Designing a minibinder for a Rhodospirillales transcriptional regulator

The target is a transcriptional regulator from Rhodospirillales, possibly a single domain of it: MTDTPNPIDIQVGARVKLRRQLLGLSQTDLADSLGLTFQQVQKYEKGTNRVSASKLYQLSQTLDVPVAFFFDGLGGEAAETAEVPALTADAVRLVAAFETIHDQAIRAQVVQITRAISAAQPAAVDERLVSAARQAAE

The starting minibinder is: SEAEFRRFLRNLREIFELILEAAEFLAAEHVERVLERFARLERVVMSRVAAQGNPERYRRARRLFRAAERGFERILRRRRQ

Backbone model:
């Protein structure tokens, strides 16, 4: 009926996609678990097909999160933005790999490497590269 | 288990690929600092793998780290040339 998807359905779908990706599950894997087609899962994730309460509960069990997870970022002030903080594809890959490492000493070293890179990539990193290139050309 | 070890190495390689991708955008000075910290990670990982008493696992882990080290060396070479 309406041309515009409901913002809440968009948010729920984005959260489903986020958690599925963090667990390394394909859309087909999720569809099989729910007794759905791949295309139906695709529509849920885009927010173009509304998730029934029963399917949302099944999703919470399959994705190992409370139902409330799918509504994070909604409510009072959060609802006004209707924005879900999206992880970039690289961030998803990093989190997925890091969460499989349980040795604390190894985890600490990976964190330290990440911090060293972050400290070297200030907002002015592009400015530094431009300055270095200009100096080399002069 | 062997499956767990293979999964561990695969995930570590994924992290290394991301580190190398990020390092492409760093000045040589910063790449050298990252490489120094990477060597600390190598020592910890290789110590843990050596403790397992499996020479094949040790060789596979060592190969992973040498591949990453070659990646850093290529980045540094480009920065110096």
């Amino acid at each position: 009926m309406t041309d515009t998807p409901n913002p809440i359905d968009i948010q729920v779908g984005a959260r489903v996609k986020l958690r599925r990706q963090l667990l390394g599950l394909s859309q087909t894997d999720l569809a099989d678990s729910l007794g759905l087609t791949f295309q139906q899962v695709q529509k849920y994730e885009k927010g173009t097909n509304r998730v029934s309460a029963s399917k949302l509960y099944q999703l919470s069990q399959t994705l190992d999160v409370p139902v409330a997870f799918f509504f994070d970022g909604l409510g009072g002030e959060a609802a006004e933005t209707a924005e879900v903080p999206a992880l970039t594809a690289d961030a998803v890959r990093l989190v997925a790999a890091f969460e499989t490492i349980h040795d604390q000493a190894i985890r600490a070293q990976v964190v330290q490497i990440t911090r060293a890179i972050s400290a070297a990539q200030p907002a002015a990193v592009d400015e530094r590269l431009v300055s270095a290139a200009r100096q080399a050309a002069e | 288990s062997e499956a767990e070890f293979r999964r561990f190495l695969r995930n570590l390689r994924e992290i290394f690929e991301l580190i190398l991708e990020a390092a492409e955008f760093l000045a040589a000075e910063h790449v050298e600092r990252v490489l120094e910290r990477f060597a600390r990670l190598e020592r910890v990982v290789m110590s843990r793998v050596a403790a397992q008493g499996n020479p094949e696992r040790y060789r596979r882990a060592r190969r992973l780290f040498r591949a990453a080290e070659r990646g850093f060396e290529r980045i540094l070479r480009r920065r110096r040339q």

All structures and outcomes here are computed predictions of the binding interface, not measurements.

The first trial changes the binder's R to Y at position 37 and F to Y at position 38, and scores far below the starting design. Both original residues, on helix 2, only graze the target's I113, with R37 also brushing Q109, Q112 and A116. The variant has no reliable predicted placement, so the starting design remains the parent sequence.

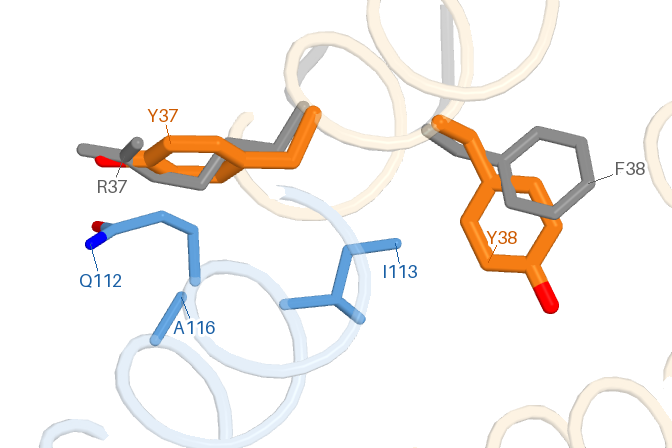
R to Y at 37 and F to Y at 38 near the target's Q112, I113 and A116, with old side chains gray, new ones orange and target residues blue. The close-ups each come from a single predicted structure, whose polar contacts are dashed; the description keeps to bonds found in a majority of the models.

Trial 2 combines E to R at position 14, E to Y at position 21 and L to A at position 41. The modelled interaction gets much weaker, with no dependable pose. In the parent sequence, E14 forms a salt bridge with the target's R93, E21 lies near its like-charged D90, and L41 rests against its I106, Q109, V110 and I113. Reversing a paired charge and shrinking a central hydrophobic side chain could each be costly.

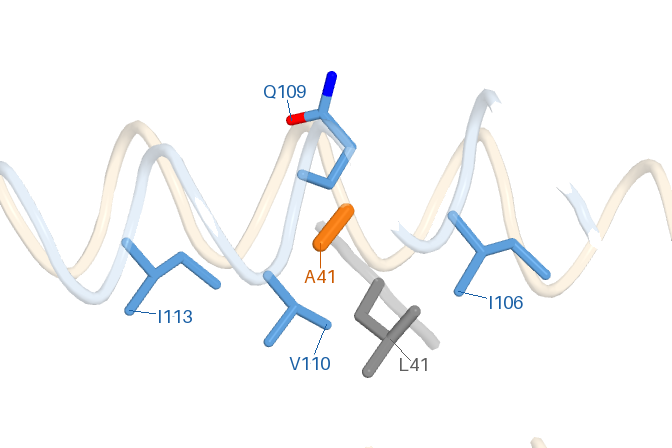
L to A at 41, facing the target's I106, Q109, V110 and I113.

Trial 3 makes E to I at position 14, I to V at position 19 and E to W at position 21, and falls far below the parent sequence. No convincing complex is predicted. Isoleucine cannot keep the salt bridge to the target's R93, valine offers less surface to its I113 and I117, and tryptophan brings bulk to a charged patch. Their separate effects are unknown.

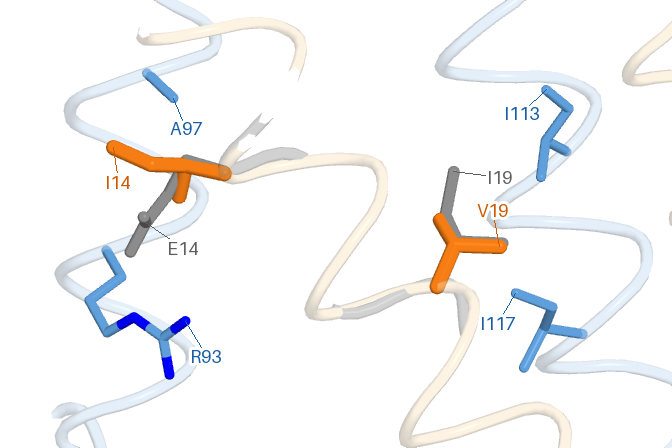
I to V at 19 and E to I at 14, overlaid on the earlier pose beside the target's R93, A97, I113 and I117.

With R to E at position 37 and V to I at position 44, trial 4 scores above the parent sequence. Where R37 made only glancing contact, E37 hydrogen bonds to the target's Q109, including through a backbone atom, and leans on its I113. I44 keeps the target's A105 and trades I106 for Q109. The binder's V34 also gains the target's A116, and its R40 gains Q109. Helix 2 seems to sit more snugly, and both substitutions are carried forward.

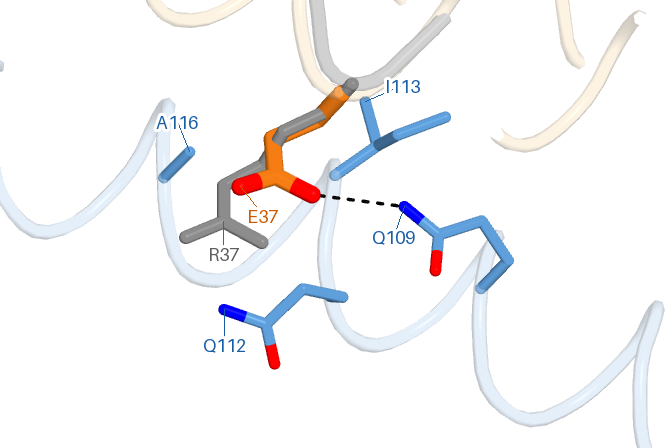
R to E at 37, with the target's Q109, Q112, I113 and A116.

Trial 5 introduces E to R at position 14, A to S at position 22 and I to L at position 44. The result is a much weaker modelled interaction. S22 still meets the target's I117, though with a polar hydroxyl, and L44 still meets its A105 and Q109. The clearest change is at R14, which loses the salt bridge to the target's R93 and hardly reaches A97, making it the likeliest cause.

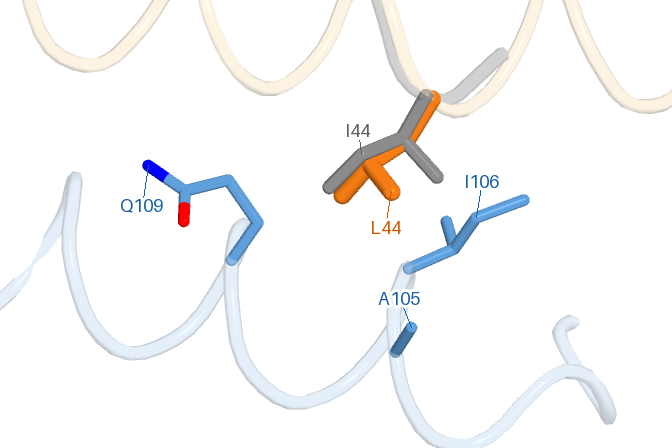
I to L at 44, beside the target's A105, I106 and Q109.

E to K at position 21, A to V at position 22 and L to A at position 26 put trial 6 well below the parent sequence. Although E21 sits near the target's D90, it also pairs with R93 in the parent sequence, and K21 turns that attraction into a meeting of positive charges. V22 adds the target's Q121 to its I117 contact, while A26, in the loop, keeps A120 but loses Q121. The charge reversal and the smaller loop residue may both contribute.

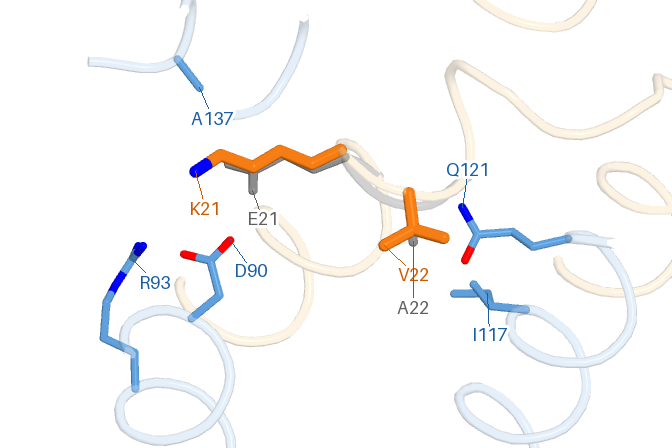
E to K at 21 and A to V at 22, with the earlier binder overlaid near the target's D90, R93, I117 and Q121.

In trial 7, I to S at position 15 and R to Y at position 48 greatly weaken the modelled interaction. I15 had covered the target's nonpolar L94 and A97, and R48 had formed a salt bridge with its D103. Serine is small and polar and tyrosine is uncharged, so neither is a natural replacement. The variant finds no trustworthy position on the target.

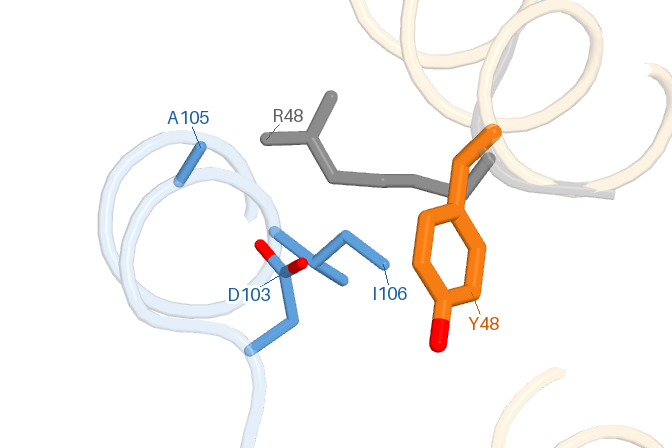
R to Y at 48, overlaid on the earlier pose by the target's D103, A105 and I106.

Trial 8 swaps E to R at position 21, A to L at position 22 and E to A at position 37. It scores far lower, and its placement is uncertain. Arginine would put a positive charge by the target's R93, leucine may crowd its I117, and alanine has no side chain group to hydrogen bond with its Q109. Any of these could matter.

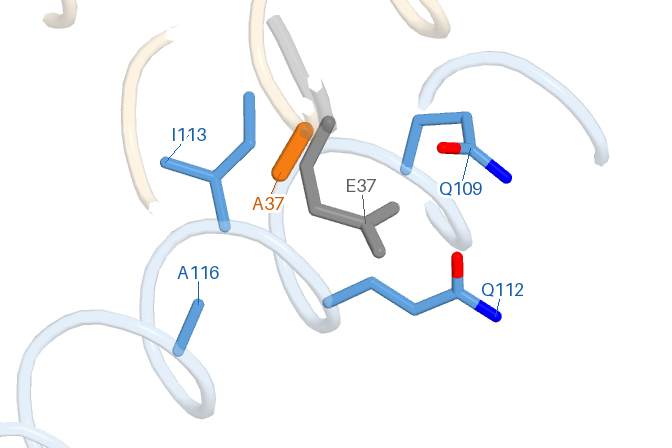
E to A at 37, near the target's Q109, Q112, I113 and A116.

Trial 9 brings F to M at position 8, E to L at position 14 and E to Y at position 21, and the modelled interaction weakens sharply. F8 had rested on the target's I101 and I106, and both glutamates had paired with its R93. Methionine stays hydrophobic, so the lost charges are the more plausible explanation, though there is no reliable pose to check.

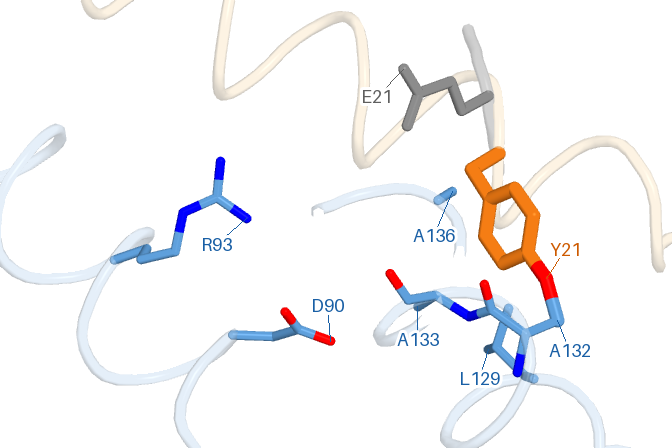
E to Y at 21, with the target's D90, R93, L129 and A133.

Trial 10 makes only F to L at position 8, and scores level with the parent sequence. L8 keeps the target's I101 but lets go of I106. Meanwhile the binder's N11 shifts its packing from the target's T100 to I101, and its I15 picks up V110. Gains and losses appear to balance, and the substitution is not kept.

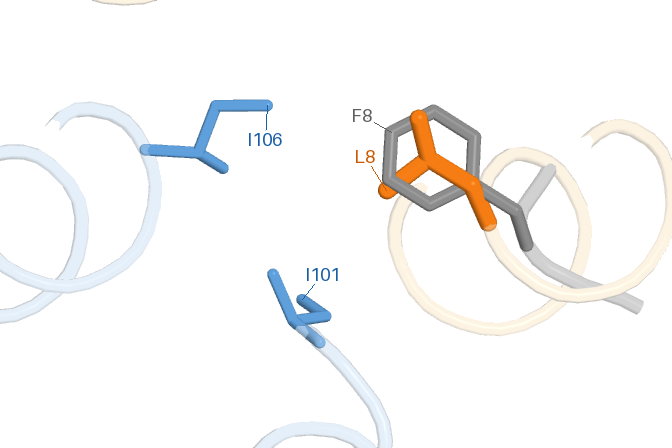
F to L at 8, next to the target's I101 and I106.

H to G at position 30, in trial 11, makes the modelled interaction stronger. H30, early in helix 2, lay against the target's A120, which glycine scarcely reaches. Less contact does not explain a gain, though removing the ring might let the neighboring loop settle more easily. G30 joins the parent sequence.

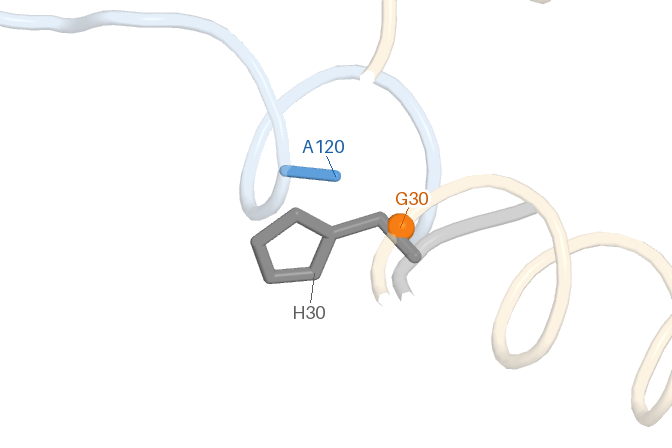
H to G at 30, beside the target's A120.

Trial 12 repeats F to L at position 8 on this background, and the score is essentially unchanged. L8 again holds the target's I101 without I106, with the same shifts at the binder's N11 and I15. The parent sequence keeps F8.

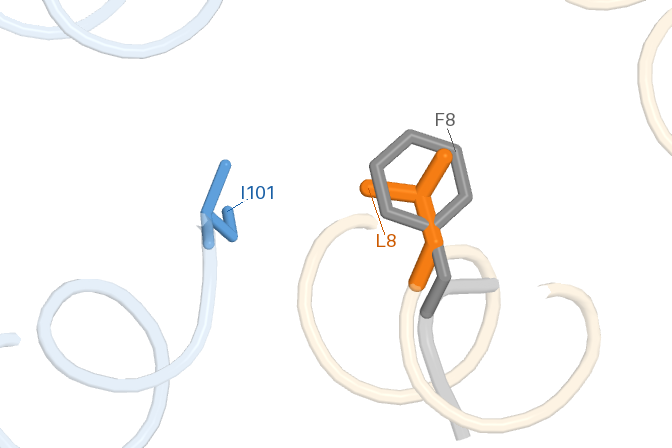
F to L at 8, with the earlier binder overlaid near the target's I101.

Trial 13 pairs F to L at position 8 with I to V at position 19, and the modelled interaction stays about as strong. Here L8 touches both I101 and I106 on the target, and V19 retains I113 and I117. Since valine is tolerated, the large drop in trial 3 more likely came from replacing the glutamates. Neither substitution is carried forward.

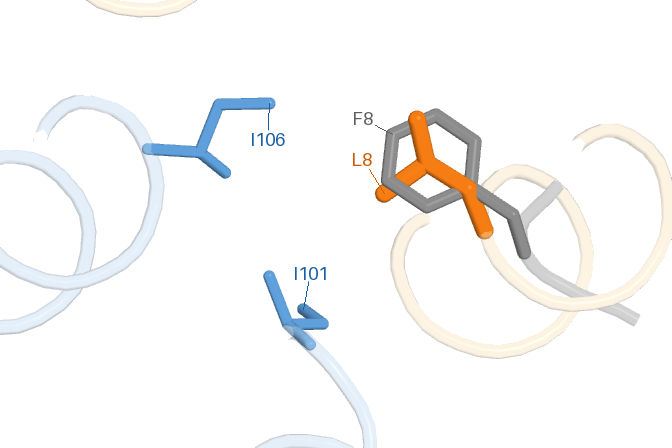
F to L at 8, facing the target's I101 and I106.

L to F at position 26 and V to I at position 34 leave trial 14 far below the parent sequence. L26 had fitted against the target's A120 and Q121, and V34 against its A116 and I117. Both replacements are hydrophobic but larger, so crowding is possible, although the predicted complex is too uncertain to show it.

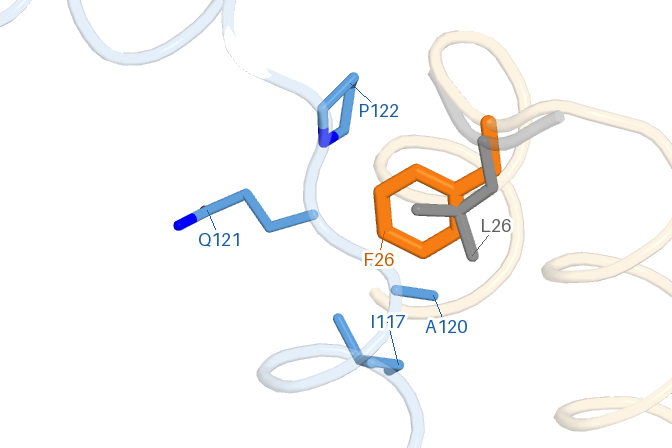
L to F at 26, near the target's I117, A120, Q121 and P122.

Trial 15, R to K at position 40, makes no real difference to the score. Both long, positive side chains lie against the target's Q109, suggesting that this contact does not depend on arginine's tip. R40 stays.

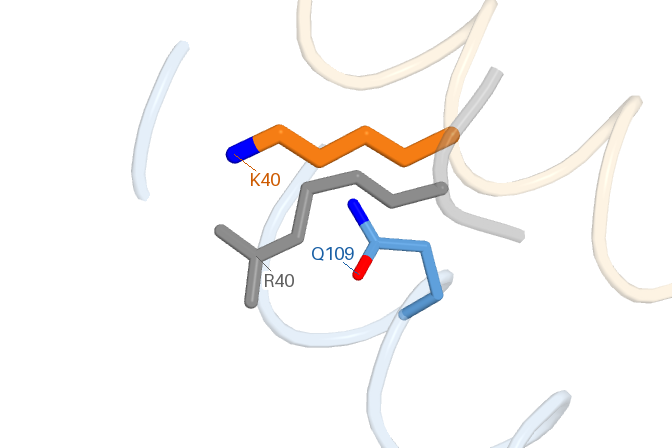
R to K at 40, alongside the target's Q109.

Trial 16 combines F to L at position 8, N to A at position 11 and E to N at position 69, and scores above the parent sequence. L8 keeps the target's I101 and I106. A11 gives up asparagine's hydrogen bond to the target's T100 and nestles against A97 and I101, while the binder's I15 gains V110. Position 69, on helix 3, has no lasting target contact either way. Leucine alone was neutral, so the small nonpolar A11 is a plausible source of the gain, but it is never tested separately. All three are kept.

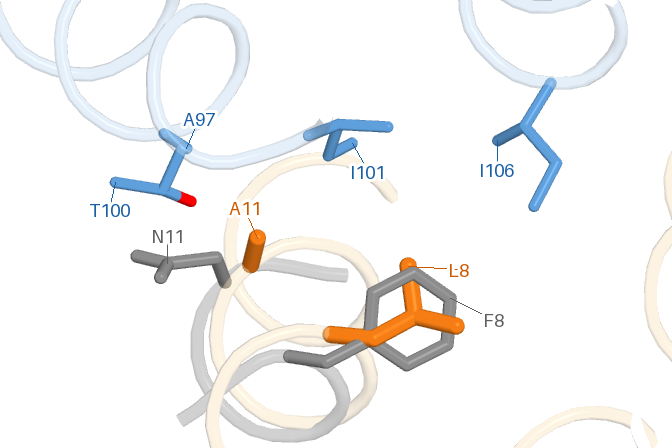
N to A at 11 and F to L at 8, with the target's A97, T100, I101 and I106.

With F to A at position 38, trial 17 scores about the same as the parent sequence. F38 rests on the target's I113, which alanine only skims, so the ring apparently adds little. F38 is retained.

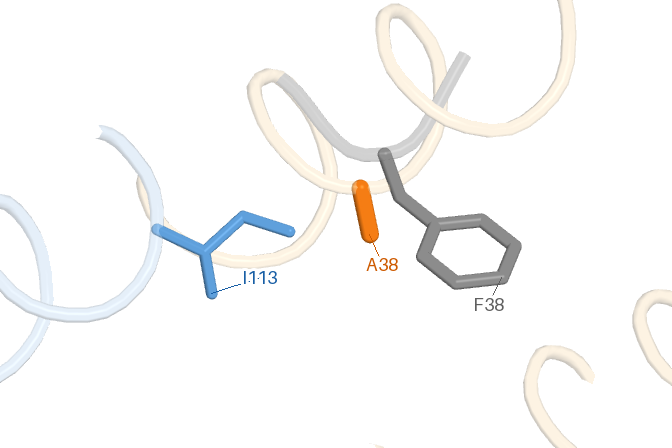
F to A at 38, next to the target's I113.

The best design is the one from trial 16, which scores far above the start and has a confidently predicted interface. It carries L8, A11, G30, E37, I44 and N69: SEAEFRRLLRALREIFELILEAAEFLAAEGVERVLEEFARLERIVMSRVAAQGNPERYRRARRLFRAANRGFERILRRRRQ

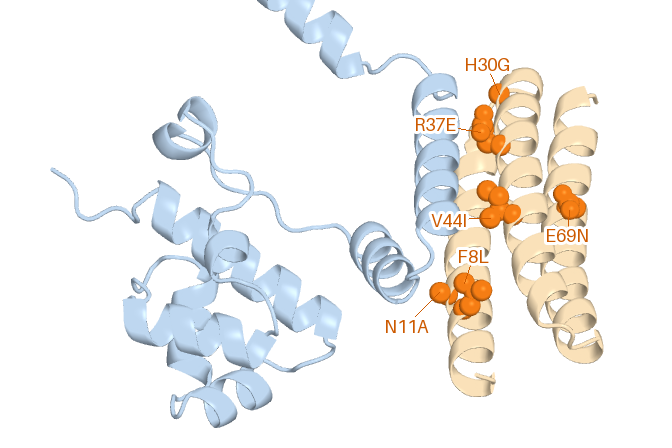
The final complex, with the target pale blue, the binder pale orange and side chains that differ from the start as orange spheres.

For this target, the predictions favor a binder whose first two helices cover a hydrophobic surface, with matching charges at its edges. The binder's I15, L18, I19, A22, V34, L41 and V45 meet the target's L94, A97, I106, V110, I113 and I117, while L26 reaches A120 and Q121. Position 8 accepts phenylalanine or leucine, and position 19 isoleucine or valine. Small residues are favored at 30 and probably 11, and positions 38 and 40 look forgiving.

Among polar contacts, the models favor glutamates at binder positions 14, 17 and 21 near the target's R93, and arginine at 48 opposite its D103. E37 and I44 together suit the surface around its Q109. The changes to avoid are removing the negative charge at 14 or 21, replacing A22, shrinking I15 or L41, and adding bulk at 26 and 34. Each was tried only alongside other substitutions, so these cautions are inferences from the predictions.